Redesigning a minibinder against thioredoxin domain-containing protein 12

The target was thioredoxin domain-containing protein 12 from Euthyneura.

Target sequence: MAPFMMLAASALLGSVSAATEQMKSWGKNIHWVSFKEGQRIAREQKKPAMVVIHKSWCRACKALRPRFANSPEIEAMSNDFIMINVEDDDEPRGSEYKPDGAYIPRILFLGPDGQVLNHVFNQKGNSMYKFYYSDAFSIVESMKQVLRLTSGSGRSPVFKGREL

Starting binder sequence: MGDYETREAYLAAQEAYSEQALQNPRELLGMQFELDLDGVQLYIAVEEDGLRLMRRRPGQPPERRLRATAEERAAVERARRRLAQ

All structures and outcomes described here were computed, not measured, with each mutation judged at the predicted binding interface.

When introduced into the starting binder, Q32E was predicted to improve binding to the target. In the binder's first strand, Q32 had hydrogen bonded to target W57, rested against C58 and paired backbone to backbone with I104. Glutamate kept all of this and also packed against I104. It has nearly the shape of glutamine and still accepts hydrogen bonds, which probably let it fit the same site. The pose also shifted: binder Y17 met target Y129 and binder Q20 reached target N126 and M128, while binder R82 lost its contacts with target D100 and M128. The gain may therefore not have been purely local. This variant became the working design, the best so far and the basis for the next mutation.

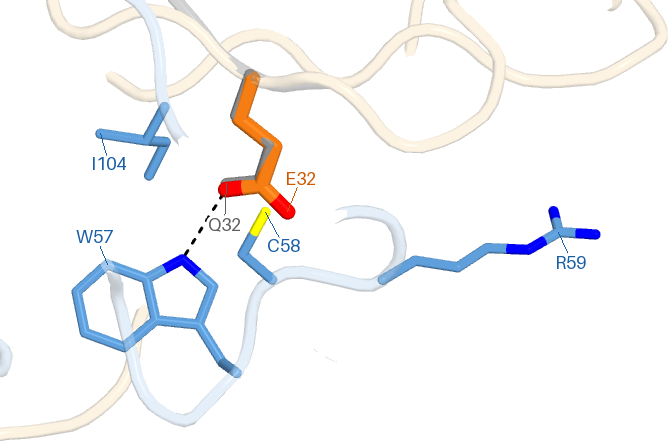
Q32E with target W57, C58, R59 and I104, showing the old side chain in gray, the new one in orange and the target's residues in blue. Only one of the repeated predictions is pictured each time, with dashes for its possible hydrogen bonds; the text follows the consensus of the predictions, so the two can differ.

The D3T variant was predicted to be a worse binder than the working design. Position 3, in the binder's first helix, had no steady contact with the target as either aspartate or threonine. Elsewhere, the hydrogen bond from binder Q20 to target N126 disappeared, but the contacts did not reveal how the two changes were linked. D3 was kept.

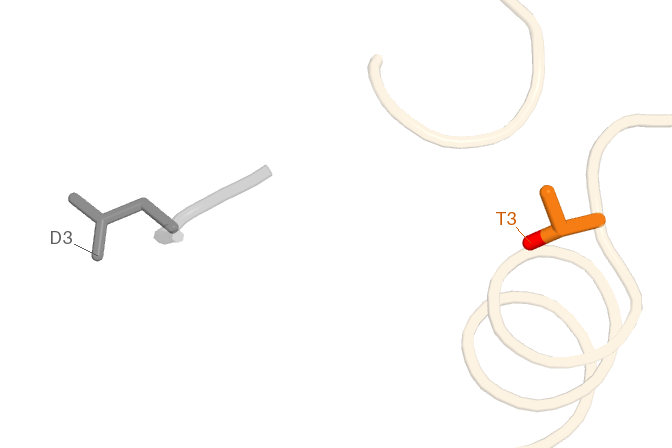
D3T, with the old binder laid onto the new pose and no target residue close enough to be drawn.

As far as binding the target went, L29R was predicted to be highly detrimental. L29, in the loop leading into the binder's first strand, had packed against target R59. With arginine there, the binder could not be placed on the target with confidence. Leucine can lie along the nonpolar stem of an arginine, and a longer, more polar replacement probably suited that role poorly. Bringing two positive charges together may have added to the cost. L29 stayed.

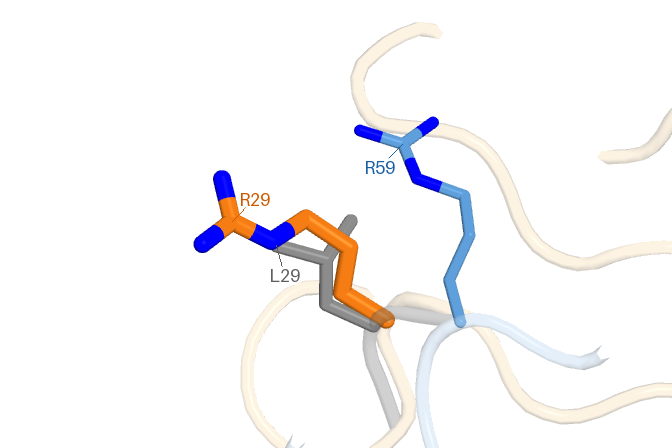
L29R with target R59.

If the binder took on F33Y, its engagement with the target was expected to be impaired. F33, in the first strand, had packed against target Y103. Tyrosine kept that contact and also touched target G101, A102 and Y129, so the wider reach did not explain the result. One possibility is that the added hydroxyl was partly buried without gaining a hydrogen bond to pay for leaving water. The mutation was dropped.

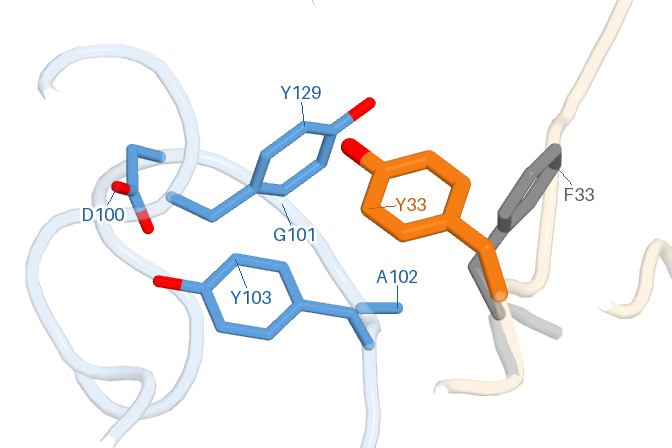
F33Y with target D100, G101, A102, Y103 and Y129.

Put simply, Y17W made the modelled binder stick to the target less tightly. Y17, in the first helix, had packed against target Y129 and hydrogen bonded to it through its own backbone. Tryptophan only grazed that residue. Its larger double ring presumably could not settle where the tyrosine had, so a bigger aromatic side chain gave less contact. Y17 was retained.

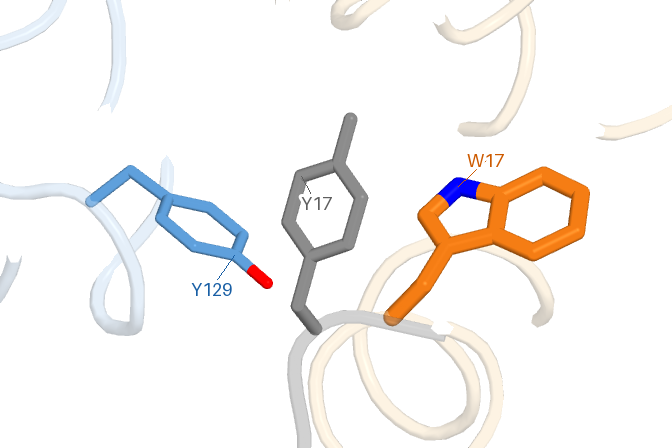
Y17W with target Y129.

After G30V, predicted binding to the target was greatly reduced. G30, at the start of the binder's first strand, had formed a hydrogen bond between its backbone and that of target A60. The valine variant yielded no reliable model of the complex. Glycine has no side chain and can adopt backbone angles that are difficult for other residues, so a branched valine may have blocked the close approach or distorted the chain. The glycine remained.

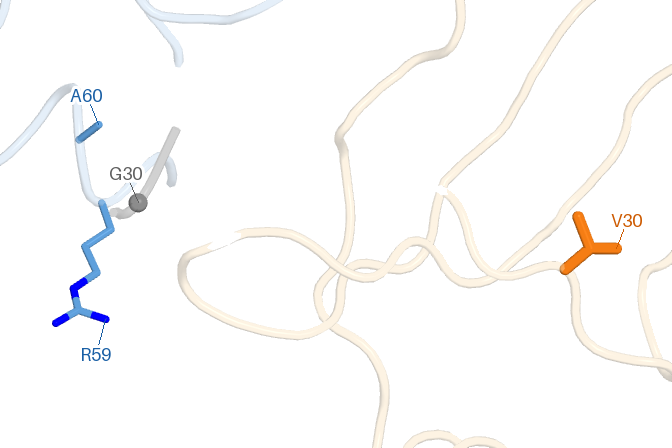
G30V with target R59 and A60, the variant laid onto the earlier design's pose.

Introducing L29Y was predicted to impair binding severely. Where the binder's leucine had packed against target R59, tyrosine made only glancing contact with R59, A60 and Y132. Binder Q20 also lost its contacts with target N126, M128 and Y129. Since tyrosine is uncharged, repulsion could not be the whole story at this position. Both replacements were larger and more polar than leucine, which suggested a site suited to a compact, nonpolar side chain. L29 was again kept.

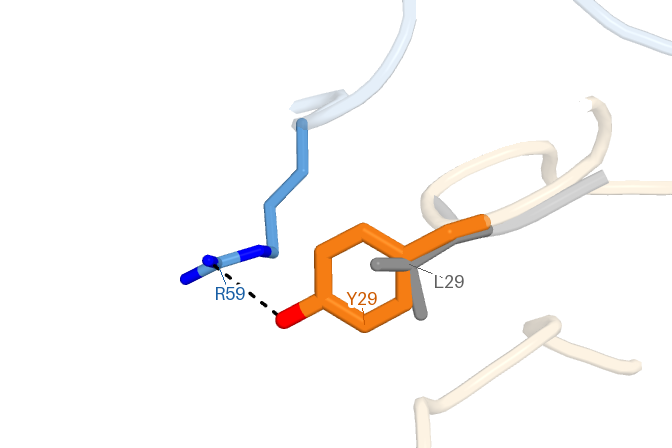
L29Y with target R59.

Against this target, the R67N variant was computed to be a better binder than the working design. Neither residue at this binder loop position made steady contact with the target, but the pose shifted. Binder R82 regained hydrogen bonds to the backbone of target D100 and M128 and packed against Y129. In exchange, binder Y17 stopped packing on target Y129, and binder Q20 lost its hydrogen bond to target N126 and its packing on M128. The benefit seemed indirect, perhaps arising from a change in the loop that let the second helix sit better. R67N joined Q32E in the working design.

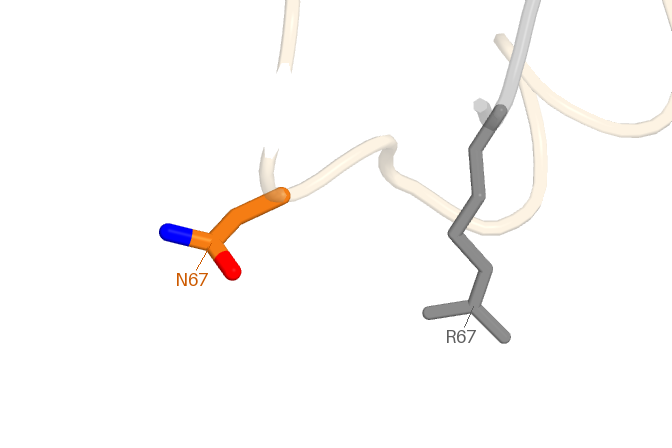
R67N, with the old binder laid onto the new pose and no target residue close enough to be drawn.

For binding to the target, P61S was predicted to be detrimental. P61, in a binder loop, had no steady target contact. Serine brushed target W57, and binder L29 picked up packing against target R59, neither of which accounted for a loss. Proline restricts the backbone, so replacing it may have loosened the loop that presented binder P62 to target W57. The proline was kept.

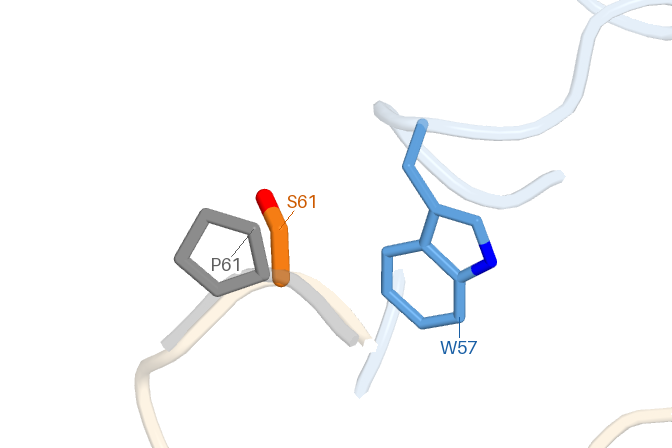
P61S with target W57.

With L37Y, the binder's engagement with the target was expected to be badly impaired. Position 37, in the first strand, made no steady contact with the target before or after. Nevertheless, the pose shifted, binder E34 stopped packing against target A102, and binder Q85 came away from target M128. The bulkier tyrosine may have disturbed the binder's own packing and so moved the residues that did meet the target. The mutation was not carried forward.

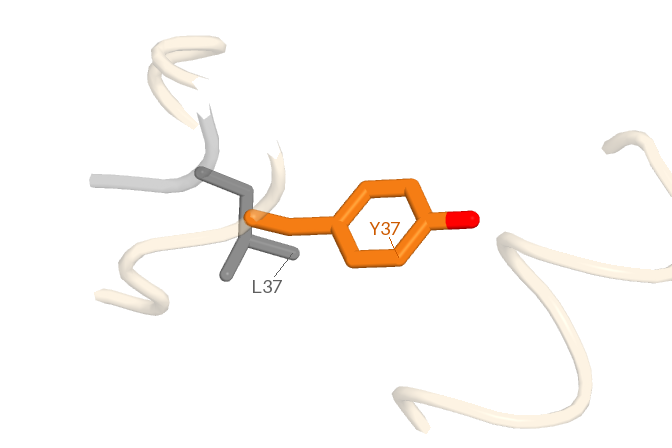
L37Y, with no target residue close enough to be drawn.

In short, E32L was predicted to make the binder stick far less tightly. Binder E32 had hydrogen bonded to target W57, packed against C58 and I104, and paired with the I104 backbone. With leucine, no dependable pose emerged. Although those target neighbors are largely nonpolar, a leucine side chain cannot form a hydrogen bond, and its branching closer to the backbone may have crowded the site. E32 stayed.

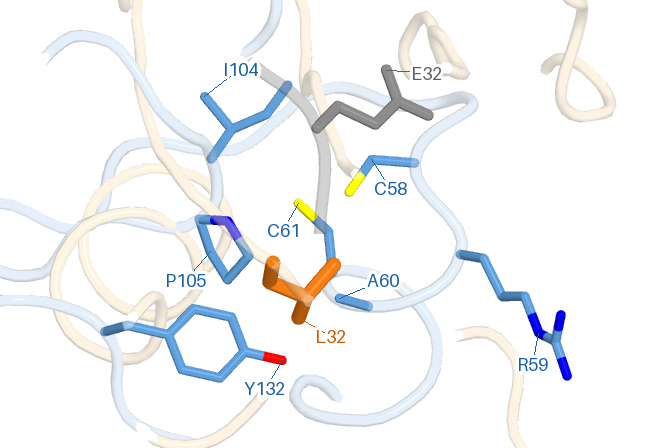
E32L with target C58, R59, A60, C61, I104, P105 and Y132, the variant laid onto the earlier design's pose.

Following E32I, modelled binding to the target was sharply reduced. Once more the binder could not be positioned confidently. Isoleucine usually suits a strand, but like leucine it could not replace the side-chain hydrogen bond to target W57. Glutamine and glutamate had both made that bond, so the position appeared to need a slender side chain with a polar tip. The working design kept its glutamate.

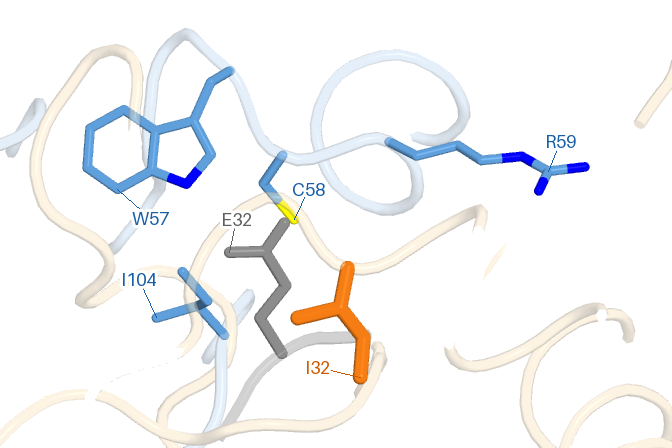
E32I with target W57, C58, R59 and I104, the variant laid onto the earlier design's pose.

When placed in the binder, E34D was predicted to impair binding greatly. E34, in the first strand, had formed salt bridges with target K55 and R106 despite lying near the negative E91, and had both packed against A102 and hydrogen bonded to its backbone. The aspartate variant had no trustworthy pose. Aspartate carries the same charge but is one carbon shorter and less favorable in strands, so it may have fallen short of the positive partners or weakened the backbone pairing. E34 was retained.

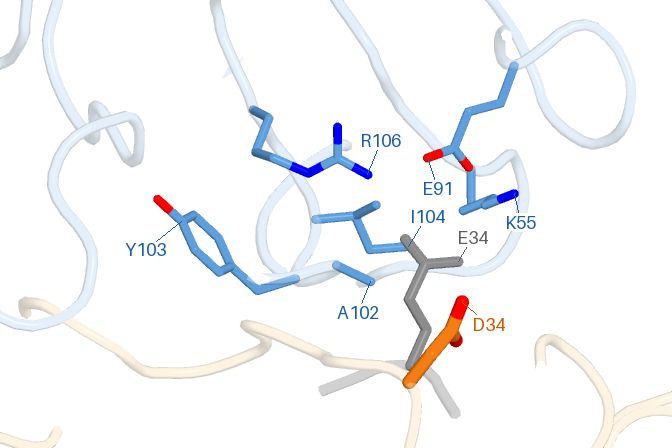
E34D with target K55, E91, A102, Y103, I104 and R106.

The E34R variant was predicted to be a much worse binder than the working design. Arginine preserved the contacts with target A102 and formed a salt bridge with target E91, but it placed a positive charge near target K55, K98 and R106. The pose shifted, and although binder L29 gained packing on target R59, binder E32 lost its packing on target I104 and binder Q85 left target M128. Together with the aspartate result, this suggested that the mostly positive patch called for both negative charge and sufficient reach. The mutation was discarded.

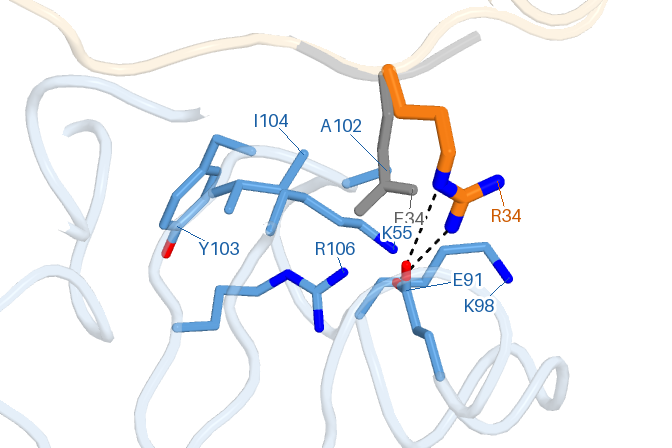
E34R with target K55, E91, K98, A102, Y103, I104 and R106.

In terms of target binding, R82A was computed to be strongly detrimental. From the binder's second helix, R82 had hydrogen bonded to the backbone of target D100 and M128, packed against M128 and Y129, and bonded to Y129 through its own backbone. Alanine left only a faint touch on Y129. Arginine offers hydrogen bond donors at the end of a long stem that can itself pack, and losing both features probably removed an anchor. R82 remained.

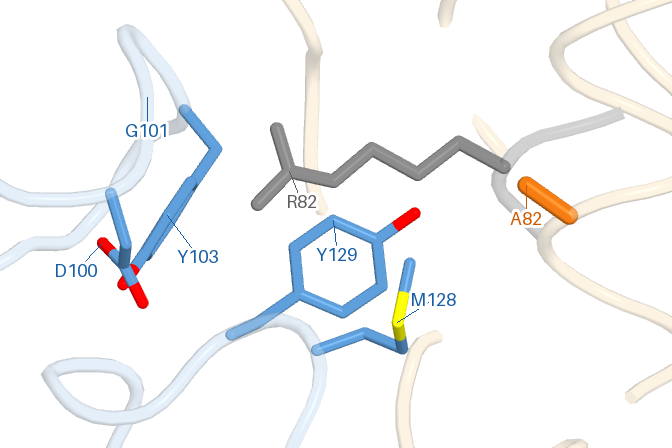
R82A with target D100, G101, Y103, M128 and Y129.

If the binder carried F33I, its engagement with the target was expected to weaken. In the current working design, F33 packed against target Y129, as did the isoleucine. The differences lay elsewhere: binder E32 and Y43 lost their packing on target I104, and binder R56 lost its salt bridge to target D89, although binder E47 gained one with target R59. The smaller, branched side chain may have seated the strand differently. Given the earlier tyrosine result, a flat ring without a polar group seemed the best fit, and F33 was kept.

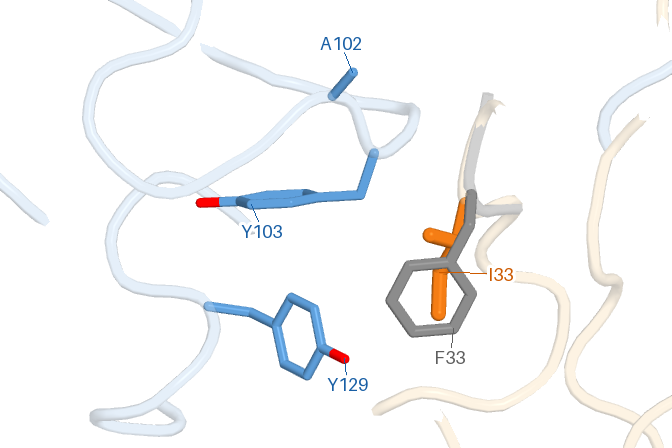
F33I with target A102, Y103 and Y129.

Simply put, R64D was predicted to make the binder stick to the target more tightly. Neither arginine nor aspartate at this binder loop position had a steady target contact, so the contacts did not explain the gain. Like R67N, the mutation removed a positive charge, which might have helped the loop's conformation or the approach to the target's positive residues. It was adopted into the working design.

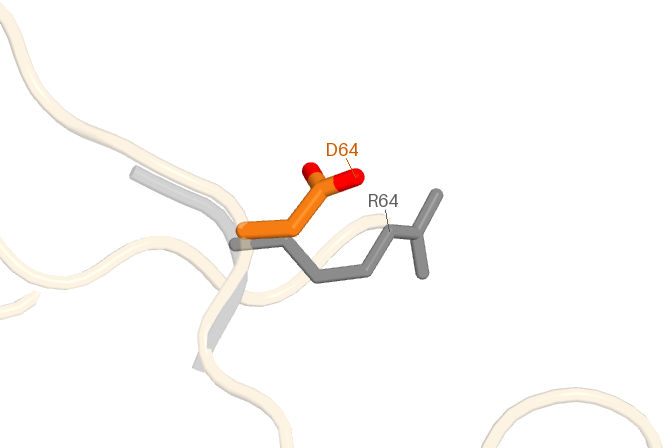
R64D, with no target residue close enough to be drawn.

The best design overall was Q32E + R64D + R67N. It was predicted to bind far better than the starting binder, and its interface was modelled with confidence.

Final binder sequence: MGDYETREAYLAAQEAYSEQALQNPRELLGMEFELDLDGVQLYIAVEEDGLRLMRRRPGQPPEDRLNATAEERAAVERARRRLAQ

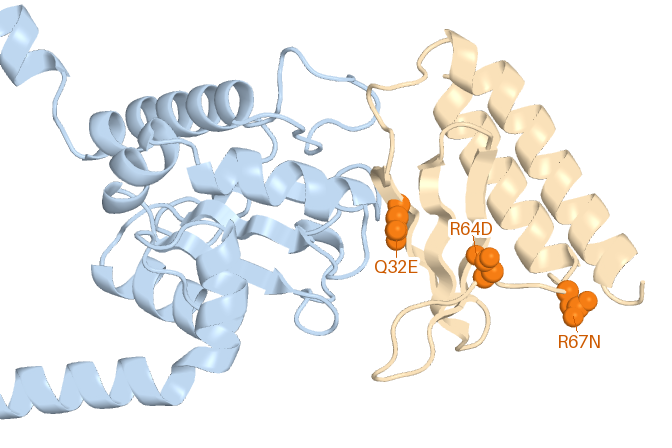
The whole final complex, with the target in pale blue, the binder in pale orange and the side chains that differ from the start as orange spheres.

For this target, the predictions favored a binder strand whose positions 30, 32 and 34 made backbone hydrogen bonds with target A60, I104 and A102, respectively. They favored glycine at 30, glutamate at 32 to hydrogen bond with target W57, and a full-length glutamate at 34 to reach target K55 and R106. Around these, they preferred a compact leucine at 29 against target R59, phenylalanine at 33 by target Y129, and arginine at 82 to bond with the backbone of target D100 and M128. Binder L28, M31 and L83 added packing around target Y129, as did Y43, R56 and P62 around target W57, though these positions were not varied.

The predictions disfavored larger, more polar residues at binder position 29, valine at 30, branched nonpolar residues at 32, tyrosine or isoleucine at 33, a shortened or positive side chain at 34, alanine at 82 and tryptophan at 17. Positions with no steady target contact mattered too: the models favored keeping binder D3, L37 and P61, and replacing the loop arginines at 64 and 67 with aspartate and asparagine, respectively.